The binder covers a surface on this target that is oily in the middle and acidic along its edges. A helix supplies aspartate, glutamate, isoleucine, phenylalanine and methionine side chains, neighboring strands add a tyrosine, a valine, an isoleucine and more glutamates, and the loop at the start of the chain offers exposed backbone. The target is a hydrogenase formation chaperone of the HypC/HybG/HupF family, from a Chloroflexota bacterium; such proteins help mature nickel-iron hydrogenases. The binder is a 79-residue minibinder.

Target sequence: MCRAEPREVLQLDDGRAQVLYDGEPRWVAANGMPALVPGDYVVVYAGEAIELMDRDEAEDILRFNAQLEQMLEEAST

Starting binder sequence: NNHLSSAELAAIKAAKMAVIKIMYQVIEALEEEVERLKKELKEDPGDEELQEATDFVKGGLKQHQINAKAAEHEVAKMN

This is the structural model for those sequences.
Amino acid sequence: MCRAEPREVLQLDDGRAQVLYDGEPRWVAANGMPALVPGDYVVVYAGEAIELMDRDEAEDILRFNAQLEQMLEEAST
Amino acid sequence: NNHLSSAELAAIKAAKMAVIKIMYQVIEALEEEVERLKKELKEDPGDEELQEATDFVKGGLKQHQINAKAAEHEVAKMN
Repeated sequence: MCRAEPREVLQLDDGRAQVLYDGEPRWVAANGMPALVPGDYVVVYAGEAIELMDRDEAEDILRFNAQLEQMLEEAST
Repeated sequence: NNHLSSAELAAIKAAKMAVIKIMYQVIEALEEEVERLKKELKEDPGDEELQEATDFVKGGLKQHQINAKAAEHEVAKMN
């Protein structure tokens, strides 16, 4: 099951945006998005950028996910 | 079968819409919990553990909100 995650746009190319996905640069479809620039944050789902997101909101979500991941790793030890 | 029938697509869409309704029920419960935690924090604003719990639940609420938006996006593509 894919999950939605906010990711920073690194660069753009003809209807696609490059984002960091699980620590690696990956290209996602951005056809339905308004004009994007490097540094924007987008919600990524199933290989597609689906929504522009404010930086502060994106950082809150990323922090939550990082904290949750740490808790789960500690529980599995 | 090489593709889904109109009836099968409608059933899948209805099931996804039902899941979205459940997602919003969870979001509403999380919104209520955030409000409860904010009220407790006003009573004890120096409680660092309460502040951390509040921030964590707020982040979780935002994650559930974007999951619901993604599910709505998926259903919108089925039209």

Both the structures and the effects on binding described here were computed by a prediction model; none was measured at the bench.

In the starting design, the binder's second helix did nearly all the work. At one end, binder Phe56 sat against target Phe64, Gln67 and Met71. In the middle, binder Lys62 paired with target Asp60, Gln63 hydrogen-bonded to the backbone of target Ala4 and to target Asn65, and Ile66 filled a greasy patch made by target Ala4, Val43 and Ile61. Toward the other end, binder Lys69 paired with target Glu51, Ala70 lay on target Tyr45, and His73 and Lys77 both reached target Glu48. Each trial below altered the running best, which at the outset was this design.

## Trial 1: p.Lys58Arg and p.Lys62Arg

Both changes were in the binder's second helix, facing the acidic stretch of the target's helix. Lys58 had no steady contact with the target. Lys62 lay against target Glu57 and Ile61 and formed a salt bridge with target Asp60.

The pair came out ahead in the prediction and became the running best. Arg58 now formed a salt bridge with target Asp60, while Arg62 kept its own and also packed against that residue. Arginine carries the same charge as lysine on a larger, flatter group, which probably suits an acidic surface. The two changes were not separated, so neither can claim the gain.

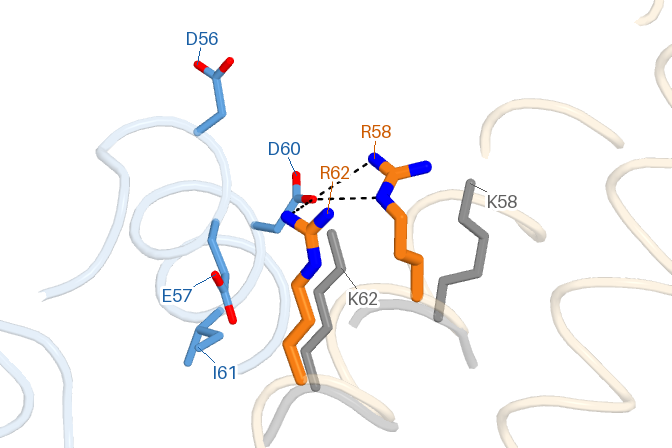
Binder changes p.Lys58Arg and p.Lys62Arg near target Asp56, Glu57, Asp60 and Ile61, with the old side chains in gray, the new ones in orange and the target's residues in blue. These views use one predicted model apiece and draw its polar contacts as dashes; some don't hold up in repeat predictions, and the text doesn't count them.

## Trial 2: p.Gly59Ser and p.Lys77Ser

Gly59, in the second helix, came only lightly near target Asp60, Ile61 and Phe64. Lys77, near the far end of the same helix, held a salt bridge with target Glu48.

Together these changes brought a large predicted loss, and the running best stayed in place. The model no longer placed the binder with confidence, so no new contacts can be read for either serine. One likely factor is charge: serine has none, so it could not replace the lysine's pairing with Glu48. How much the change at Gly59 mattered is unknown.

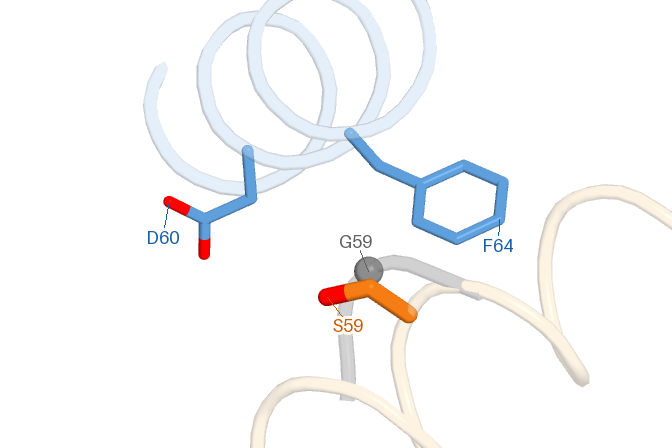
Binder change p.Gly59Ser beside target Asp60 and Phe64.

## Trial 3: p.Glu43Ala and p.Lys69Arg

Glu43, in the first helix, had no steady contact with the target. Lys69, in the second, packed against target Glu51 and formed a salt bridge with it.

Predicted affinity was higher, and both changes were carried forward. Arg69 kept the same packing and the same salt bridge, and Ala43 touched the target no more than the glutamate had. The contacts therefore don't explain the gain. Removing a negative charge from a binder that faces an acidic target may have helped, but the trial did not test that separately.

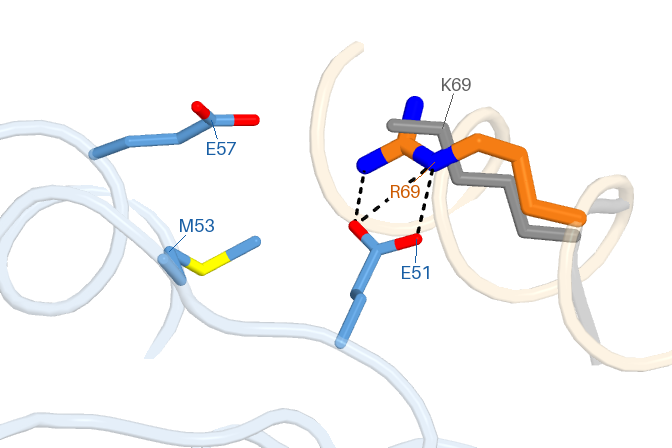
Binder change p.Lys69Arg near target Glu51, Met53 and Glu57.

## Trial 4: p.Asn67Gln

Asn67 sat in the second helix, opposite the loop at the start of the target chain. It made only slight contact with target Arg3 and Ala4.

This single change was predicted to stabilize the complex, and it joined the running best. Gln67 hydrogen-bonded to the backbone of target Cys2 and Ala4 and packed against target Arg3. Glutamine has the same amide group as asparagine on a longer side chain, and the extra length probably let it reach the loop. Since nothing else was altered, the predicted gain belongs to this position.

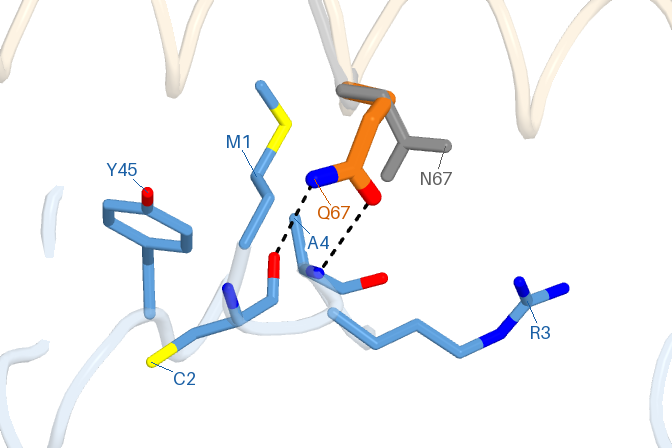
Binder change p.Asn67Gln facing target Met1, Cys2, Arg3, Ala4 and Tyr45.

## Trial 5: p.Arg58Lys and p.Gly59Pro

Arg58, gained in the first trial, formed a salt bridge with target Asp60. Its neighbor Gly59 still only brushed target Asp60, Ile61 and Phe64.

The double change fell far behind the running best and was dropped. Lys58 lost its steady contact, while Pro59 packed against target Phe64. Elsewhere, binder Arg62 gained a salt bridge with target Glu57 but no longer packed on Asp60, and His73 packed on Glu48. Binder Phe56 lost its packing on target Gln67 and Met71. Proline tends to disrupt helices, which may account for part of this, but the lysine came with it and the shares cannot be divided.

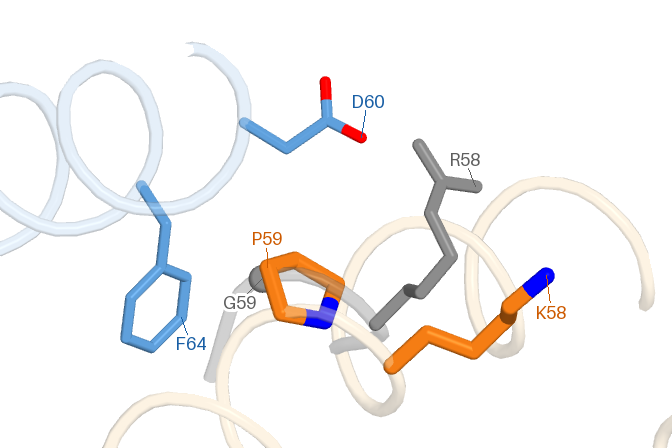
Binder changes p.Gly59Pro and p.Arg58Lys near target Asp60 and Phe64.

## Trial 6: p.Val19Ala

Val19 sat in the first helix and had no steady contact with the target.

The prediction showed essentially no change, and the running best was kept as it was. Ala19 made no steady contact either. Trimming a side chain that does not touch the target would be expected to matter little, provided the binder's own fold tolerates it, as it seemed to here.

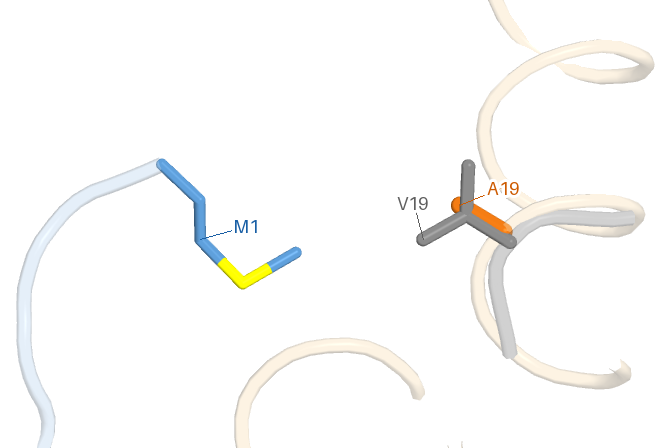
Binder change p.Val19Ala, with target Met1 the nearest residue drawn.

## Trial 7: p.Ile66Val and p.Ala70Ser

These residues lay one helical turn apart in the second helix. Ile66 packed against target Ala4, Glu5, Val43 and Ile61, and Ala70 rested on target Tyr45.

The variant came out far behind in the prediction and was not adopted. With no reliable placement of the binder, its contacts are unknown. Valine is smaller than isoleucine and serine is more polar than alanine, so both changes probably weakened a greasy contact. Which one did more harm remains open.

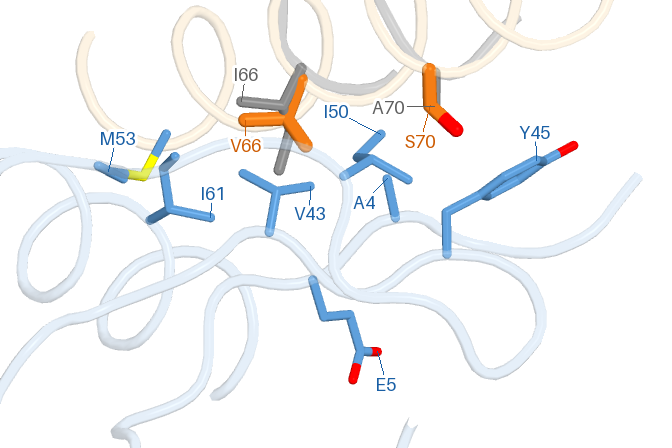
Binder changes p.Ile66Val and p.Ala70Ser, laid onto the earlier design's pose, near target Ala4, Val43, Tyr45, Ile50 and Ile61.

## Trial 8: p.Gly60Ala and p.Arg69Lys

Gly60, in the second helix, made only marginal contact with target Phe64. Arg69 packed on target Glu51 and formed a salt bridge with it.

A large predicted loss followed, and the running best was unchanged. Yet the contacts looked sound: Ala60 packed on Phe64, and Lys69 kept both the packing and the salt bridge. They do not explain the result. The added methyl group at position 60 may have crowded the interface, but that is only a guess, because the lysine was changed alongside it.

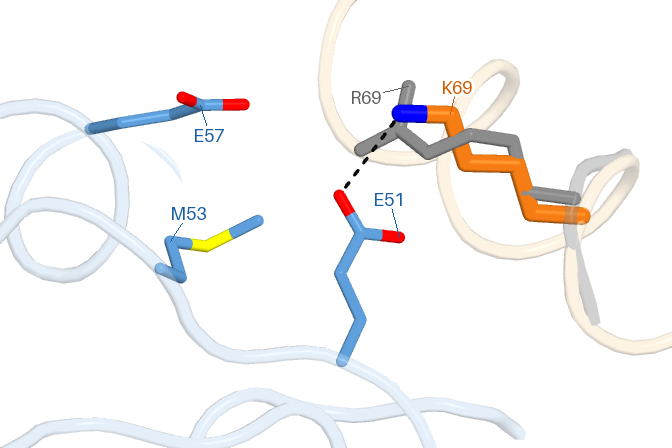
Binder change p.Arg69Lys near target Glu51, Met53 and Glu57.

## Trial 9: p.Gly59Tyr and p.Gln67Ile

Gly59 lay close to target Asp60, Ile61 and Phe64 without firm contact. Gln67 hydrogen-bonded to the backbone of target Cys2 and Ala4 and packed on target Arg3.

Predicted affinity was much lower, and neither change was kept. The model gave no trustworthy arrangement from which to read new contacts. Isoleucine cannot form the hydrogen bonds that glutamine made, which likely contributed. A bulky tyrosine in place of glycine may have done so too.

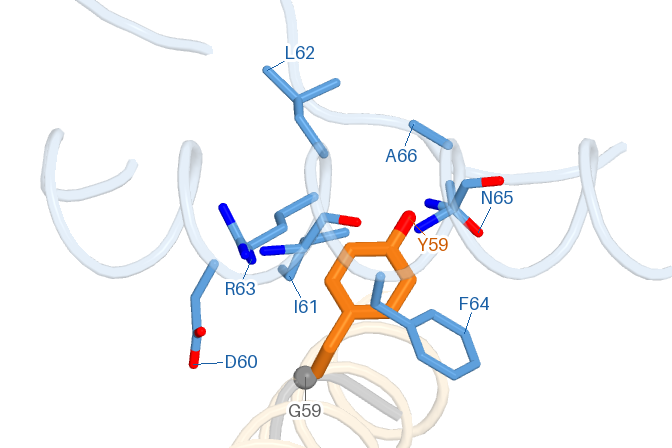
Binder change p.Gly59Tyr, laid onto the earlier design's pose, near target Asp60, Ile61, Phe64 and Asn65.

## Trial 10: p.Ala70Phe

Ala70 sat in the second helix with its small side chain against target Tyr45. This trial changed nothing else.

The phenylalanine was predicted to destabilize the complex severely, and the running best stood. The binder could not be placed with confidence, so any contacts of Phe70 are unknown. Although an aromatic residue might seem a natural partner for a tyrosine, phenylalanine is far larger than alanine, and there was probably too little room for it.

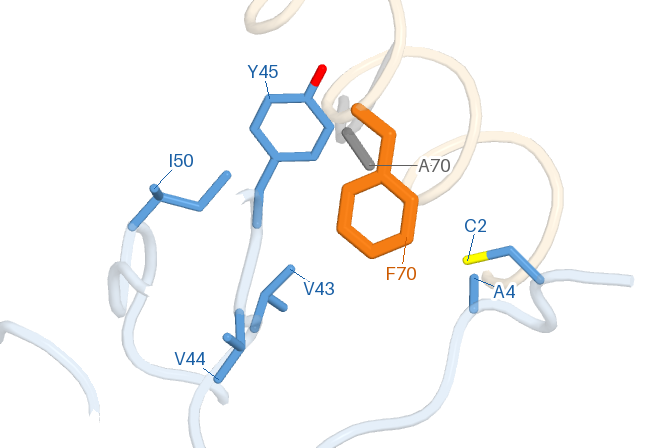
Binder change p.Ala70Phe near target Cys2, Ala4, Val43, Tyr45 and Ile50.

## Trial 11: p.Phe56Arg and p.Gln67Ala

Phe56, near the start of the second helix, packed on target Phe64, Gln67 and Met71. Binder Gln67, farther along, held the backbone of target Cys2 and Ala4 and lay against target Arg3.

The pair ranked far below the running best, which was retained. No dependable pose emerged. Arginine would put a charge where an aromatic ring had met mostly greasy side chains, and alanine cannot make glutamine's hydrogen bonds. Either loss could plausibly matter, and the trial does not tell them apart.

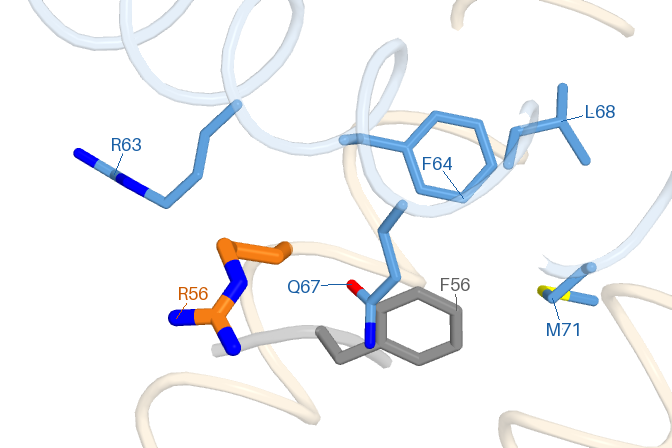
Binder change p.Phe56Arg near target Phe64, Gln67, Leu68 and Met71.

## Trial 12: p.Ile22Val

Ile22, in the first helix, had no steady contact with the target.

The variant performed about the same as the running best, which was left as it was. Val22 made no steady contact either. The two side chains are both greasy and differ little in size, so a neutral prediction is unsurprising for a position away from the interface.

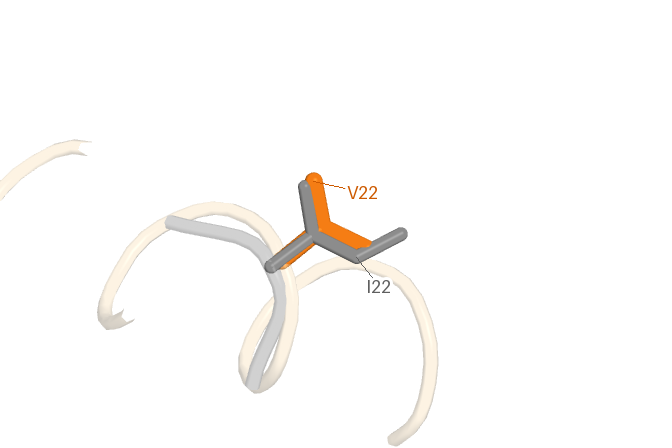
Binder change p.Ile22Val, with no target residue close enough to be drawn.

## Trial 13: p.Gln63Val and p.Arg69Pro

Gln63, at the center of the second helix, packed on target Arg3, Ile61 and Phe64 and hydrogen-bonded to target Asn65 and to the backbone of target Ala4. Arg69 packed on and paired with target Glu51.

These changes were expected to reduce affinity sharply, and they were discarded. The model did not settle on a confident complex. Valine lacks the polar group that made Gln63's hydrogen bonds, and proline has no charge to offer Glu51, so both positions probably lost something. Their separate effects are unknown.

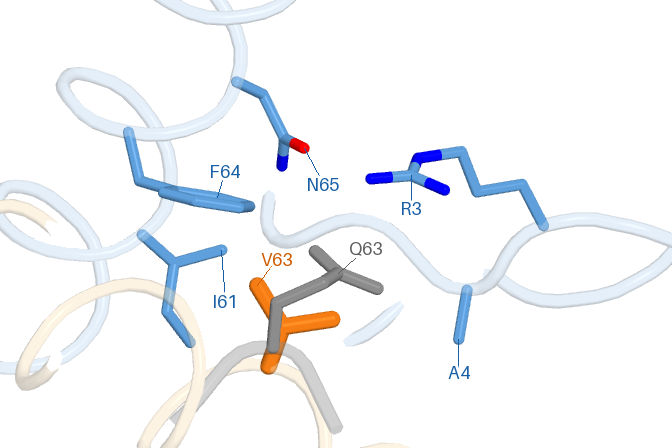
Binder change p.Gln63Val, laid onto the earlier design's pose, near target Arg3, Ala4, Ile61, Phe64 and Asn65.

## Trial 14: p.Gln67Tyr

Here binder Gln67 was changed alone. It had been hydrogen-bonding to the backbone of target Cys2 and Ala4 and packing against target Arg3.

The result was a large predicted loss, so the glutamine stayed. No confident placement was available to show what Tyr67 might touch. Tyrosine is bulkier than glutamine and lacks its amide group, and it probably could not take over the same role beside the loop. This time the loss can be assigned to position 67.

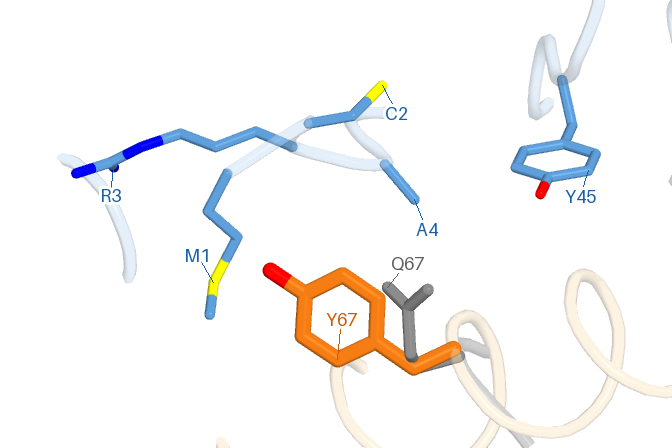
Binder change p.Gln67Tyr near target Met1, Cys2, Arg3, Ala4 and Tyr45.

## Trial 15: p.Phe56Val and p.Gln67Ser

Phe56 still covered target Phe64, Gln67 and Met71, and binder Gln67 still held the target's first loop through Cys2, Arg3 and Ala4.

The double change came out far behind in the prediction, leaving the running best untouched. Its contacts could not be read with any confidence. Valine stays greasy but is much smaller than phenylalanine, and serine is much shorter than glutamine, so reduced reach at both sites is a reasonable inference. The blame cannot be divided.

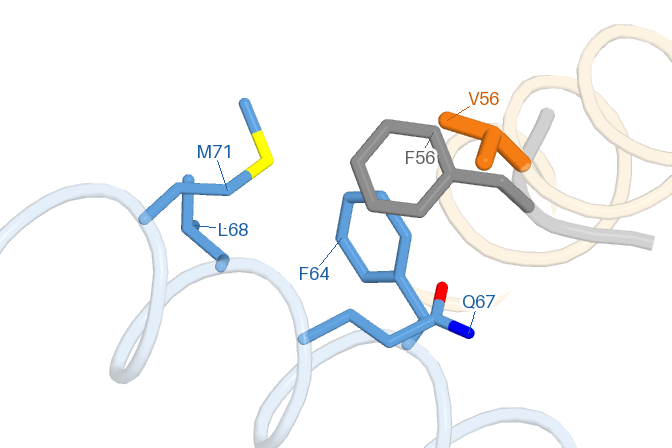
Binder change p.Phe56Val near target Phe64, Gln67, Leu68 and Met71.

## Trial 16: p.Gly60Leu and p.Gln67Met

Gly60 lay near target Phe64 with little real contact. Binder Gln67 had the same hydrogen bonds and packing as before.

The complex was predicted to be much less stable, and neither change went forward. Once again the binder's position was too uncertain to interpret. Methionine is similar in length to glutamine but lacks the amide, so the hydrogen bonds to the loop were probably missed. Leucine's added bulk at position 60 may also have counted.

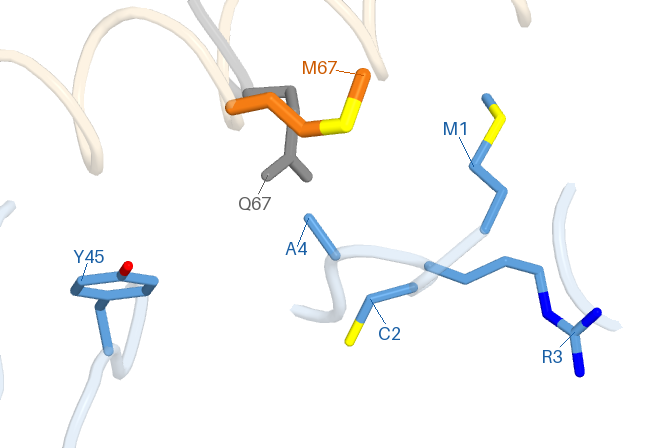
Binder change p.Gln67Met near target Met1, Cys2, Arg3, Ala4 and Tyr45.

## Trial 17: p.Arg69Asp

Arg69, in the second helix, packed on target Glu51 and formed a salt bridge with it. It was the only residue changed.

Predicted affinity dropped steeply, and the arginine was retained. No confident pose could be obtained for the variant. The likely reason is charge: aspartate is negative, so an attraction to Glu51 would have become a repulsion.

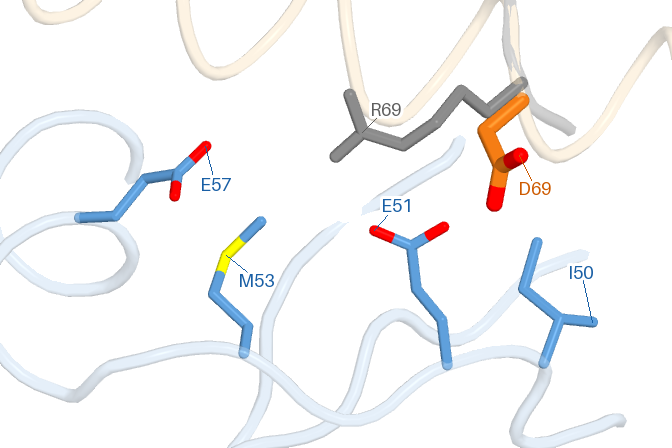
Binder change p.Arg69Asp, laid onto the earlier design's pose, near target Ile50, Glu51, Met53 and Glu57.

## Trial 18: p.Ala29Gly

Ala29 belonged to the first helix and had no steady contact with the target.

The prediction hardly moved, and the running best remained. Gly29 was equally clear of the target. Glycine can loosen a helix, but any such effect was not visible here.

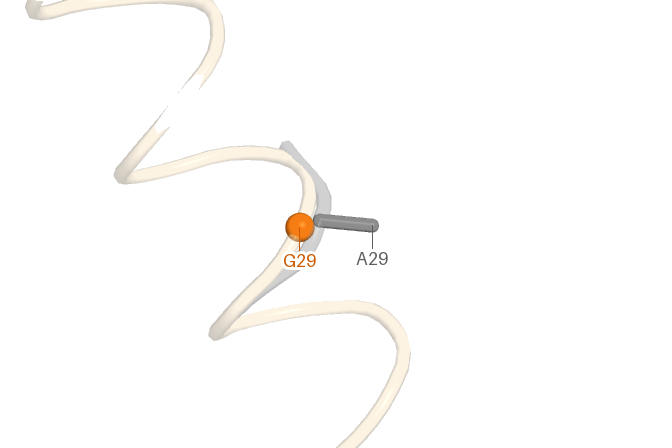
Binder change p.Ala29Gly, with no target residue close enough to be drawn.

## Trial 19: p.Ala70Met and p.Lys77Arg

Ala70 rested on target Tyr45, and Lys77 formed a salt bridge with target Glu48.

The pair was predicted to bind far less well, and the running best was kept. Met70 packed on target Cys2, Ala4, Tyr45 and Ile50, more than alanine had reached. Arg77, however, lost the salt bridge and only grazed target Ala46. Binder Ile66 and Arg62 also shed some packing, on target Ile61 and Asp60 respectively. Methionine's size may have shifted neighboring contacts, but the arginine changed too, and the added packing evidently did not compensate.

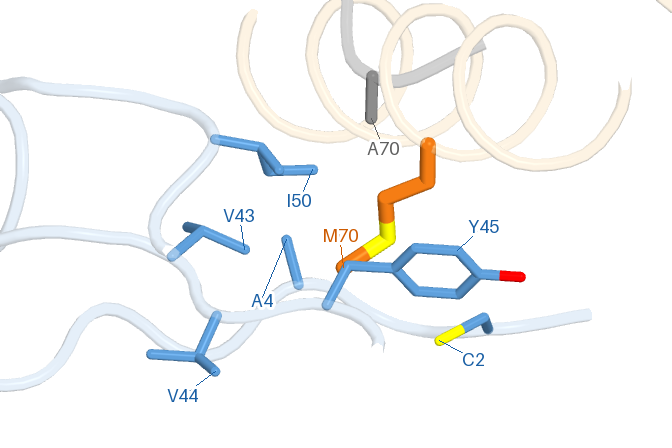
Binder change p.Ala70Met near target Cys2, Ala4, Val43, Tyr45 and Ile50.

## The overall best design

The best design was the one reached in the fourth trial. It carried p.Glu43Ala, p.Lys58Arg, p.Lys62Arg, p.Asn67Gln and p.Lys69Arg, and its predicted affinity was far higher than that of the starting design.

Final binder sequence: NNHLSSAELAAIKAAKMAVIKIMYQVIEALEEEVERLKKELKADPGDEELQEATDFVRGGLRQHQIQARAAEHEVAKMN

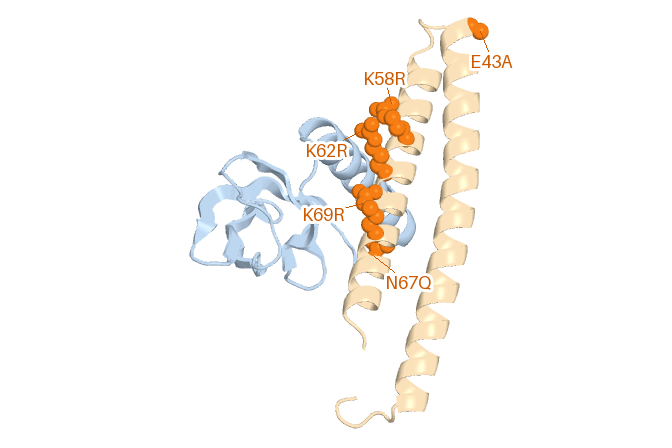
The whole final complex, with the target in pale blue, the binder in pale orange and the side chains that differ from the start as orange spheres.

## What this target wants from a binder

The predictions favor one helix that matches greasy side chains to the target's oily center and positive ones to its acidic edges. For the center, they favor a large aromatic residue at binder position 56, against target Phe64 and Met71, and isoleucine at 66, against Val43 and Ile61. Replacements at both fared badly, though always alongside another change.

Position 70 calls for something small: phenylalanine alone brought a large predicted loss, and serine and methionine also did poorly in company. Glycine at 59 and 60 looks worth keeping for the same reason, with less certainty, since every substitution there had a partner.

Around the edges, positive charge is favored. Arginines at 58 and 62 face target Asp60, and position 69 faces Glu51, where a negative residue should be avoided. Lysine also made the salt bridge at 69, so arginine's advantage there is unproven. Lysine at 77 pairs with Glu48; serine and arginine both came with large losses, again in paired trials.

At the target's first loop, glutamine at 67 has the firmest support. It beat asparagine and far outperformed tyrosine in single changes, and no other replacement tried there did well. Glutamine at 63 also appears valuable for its hydrogen bonds, though it was tested only once, with a partner. His73 and Glu74, which hydrogen-bond to target Glu48 and Tyr45, were never varied.

The first helix mostly stands back from the target, apart from Met23, which packs on target Met1. Mild changes at 19, 22 and 29 made no predicted difference, so effort is better spent on the second helix. There, the predictions advise against proline, uncompensated bulk, and greasy side chains where the target's backbone offers hydrogen bonds.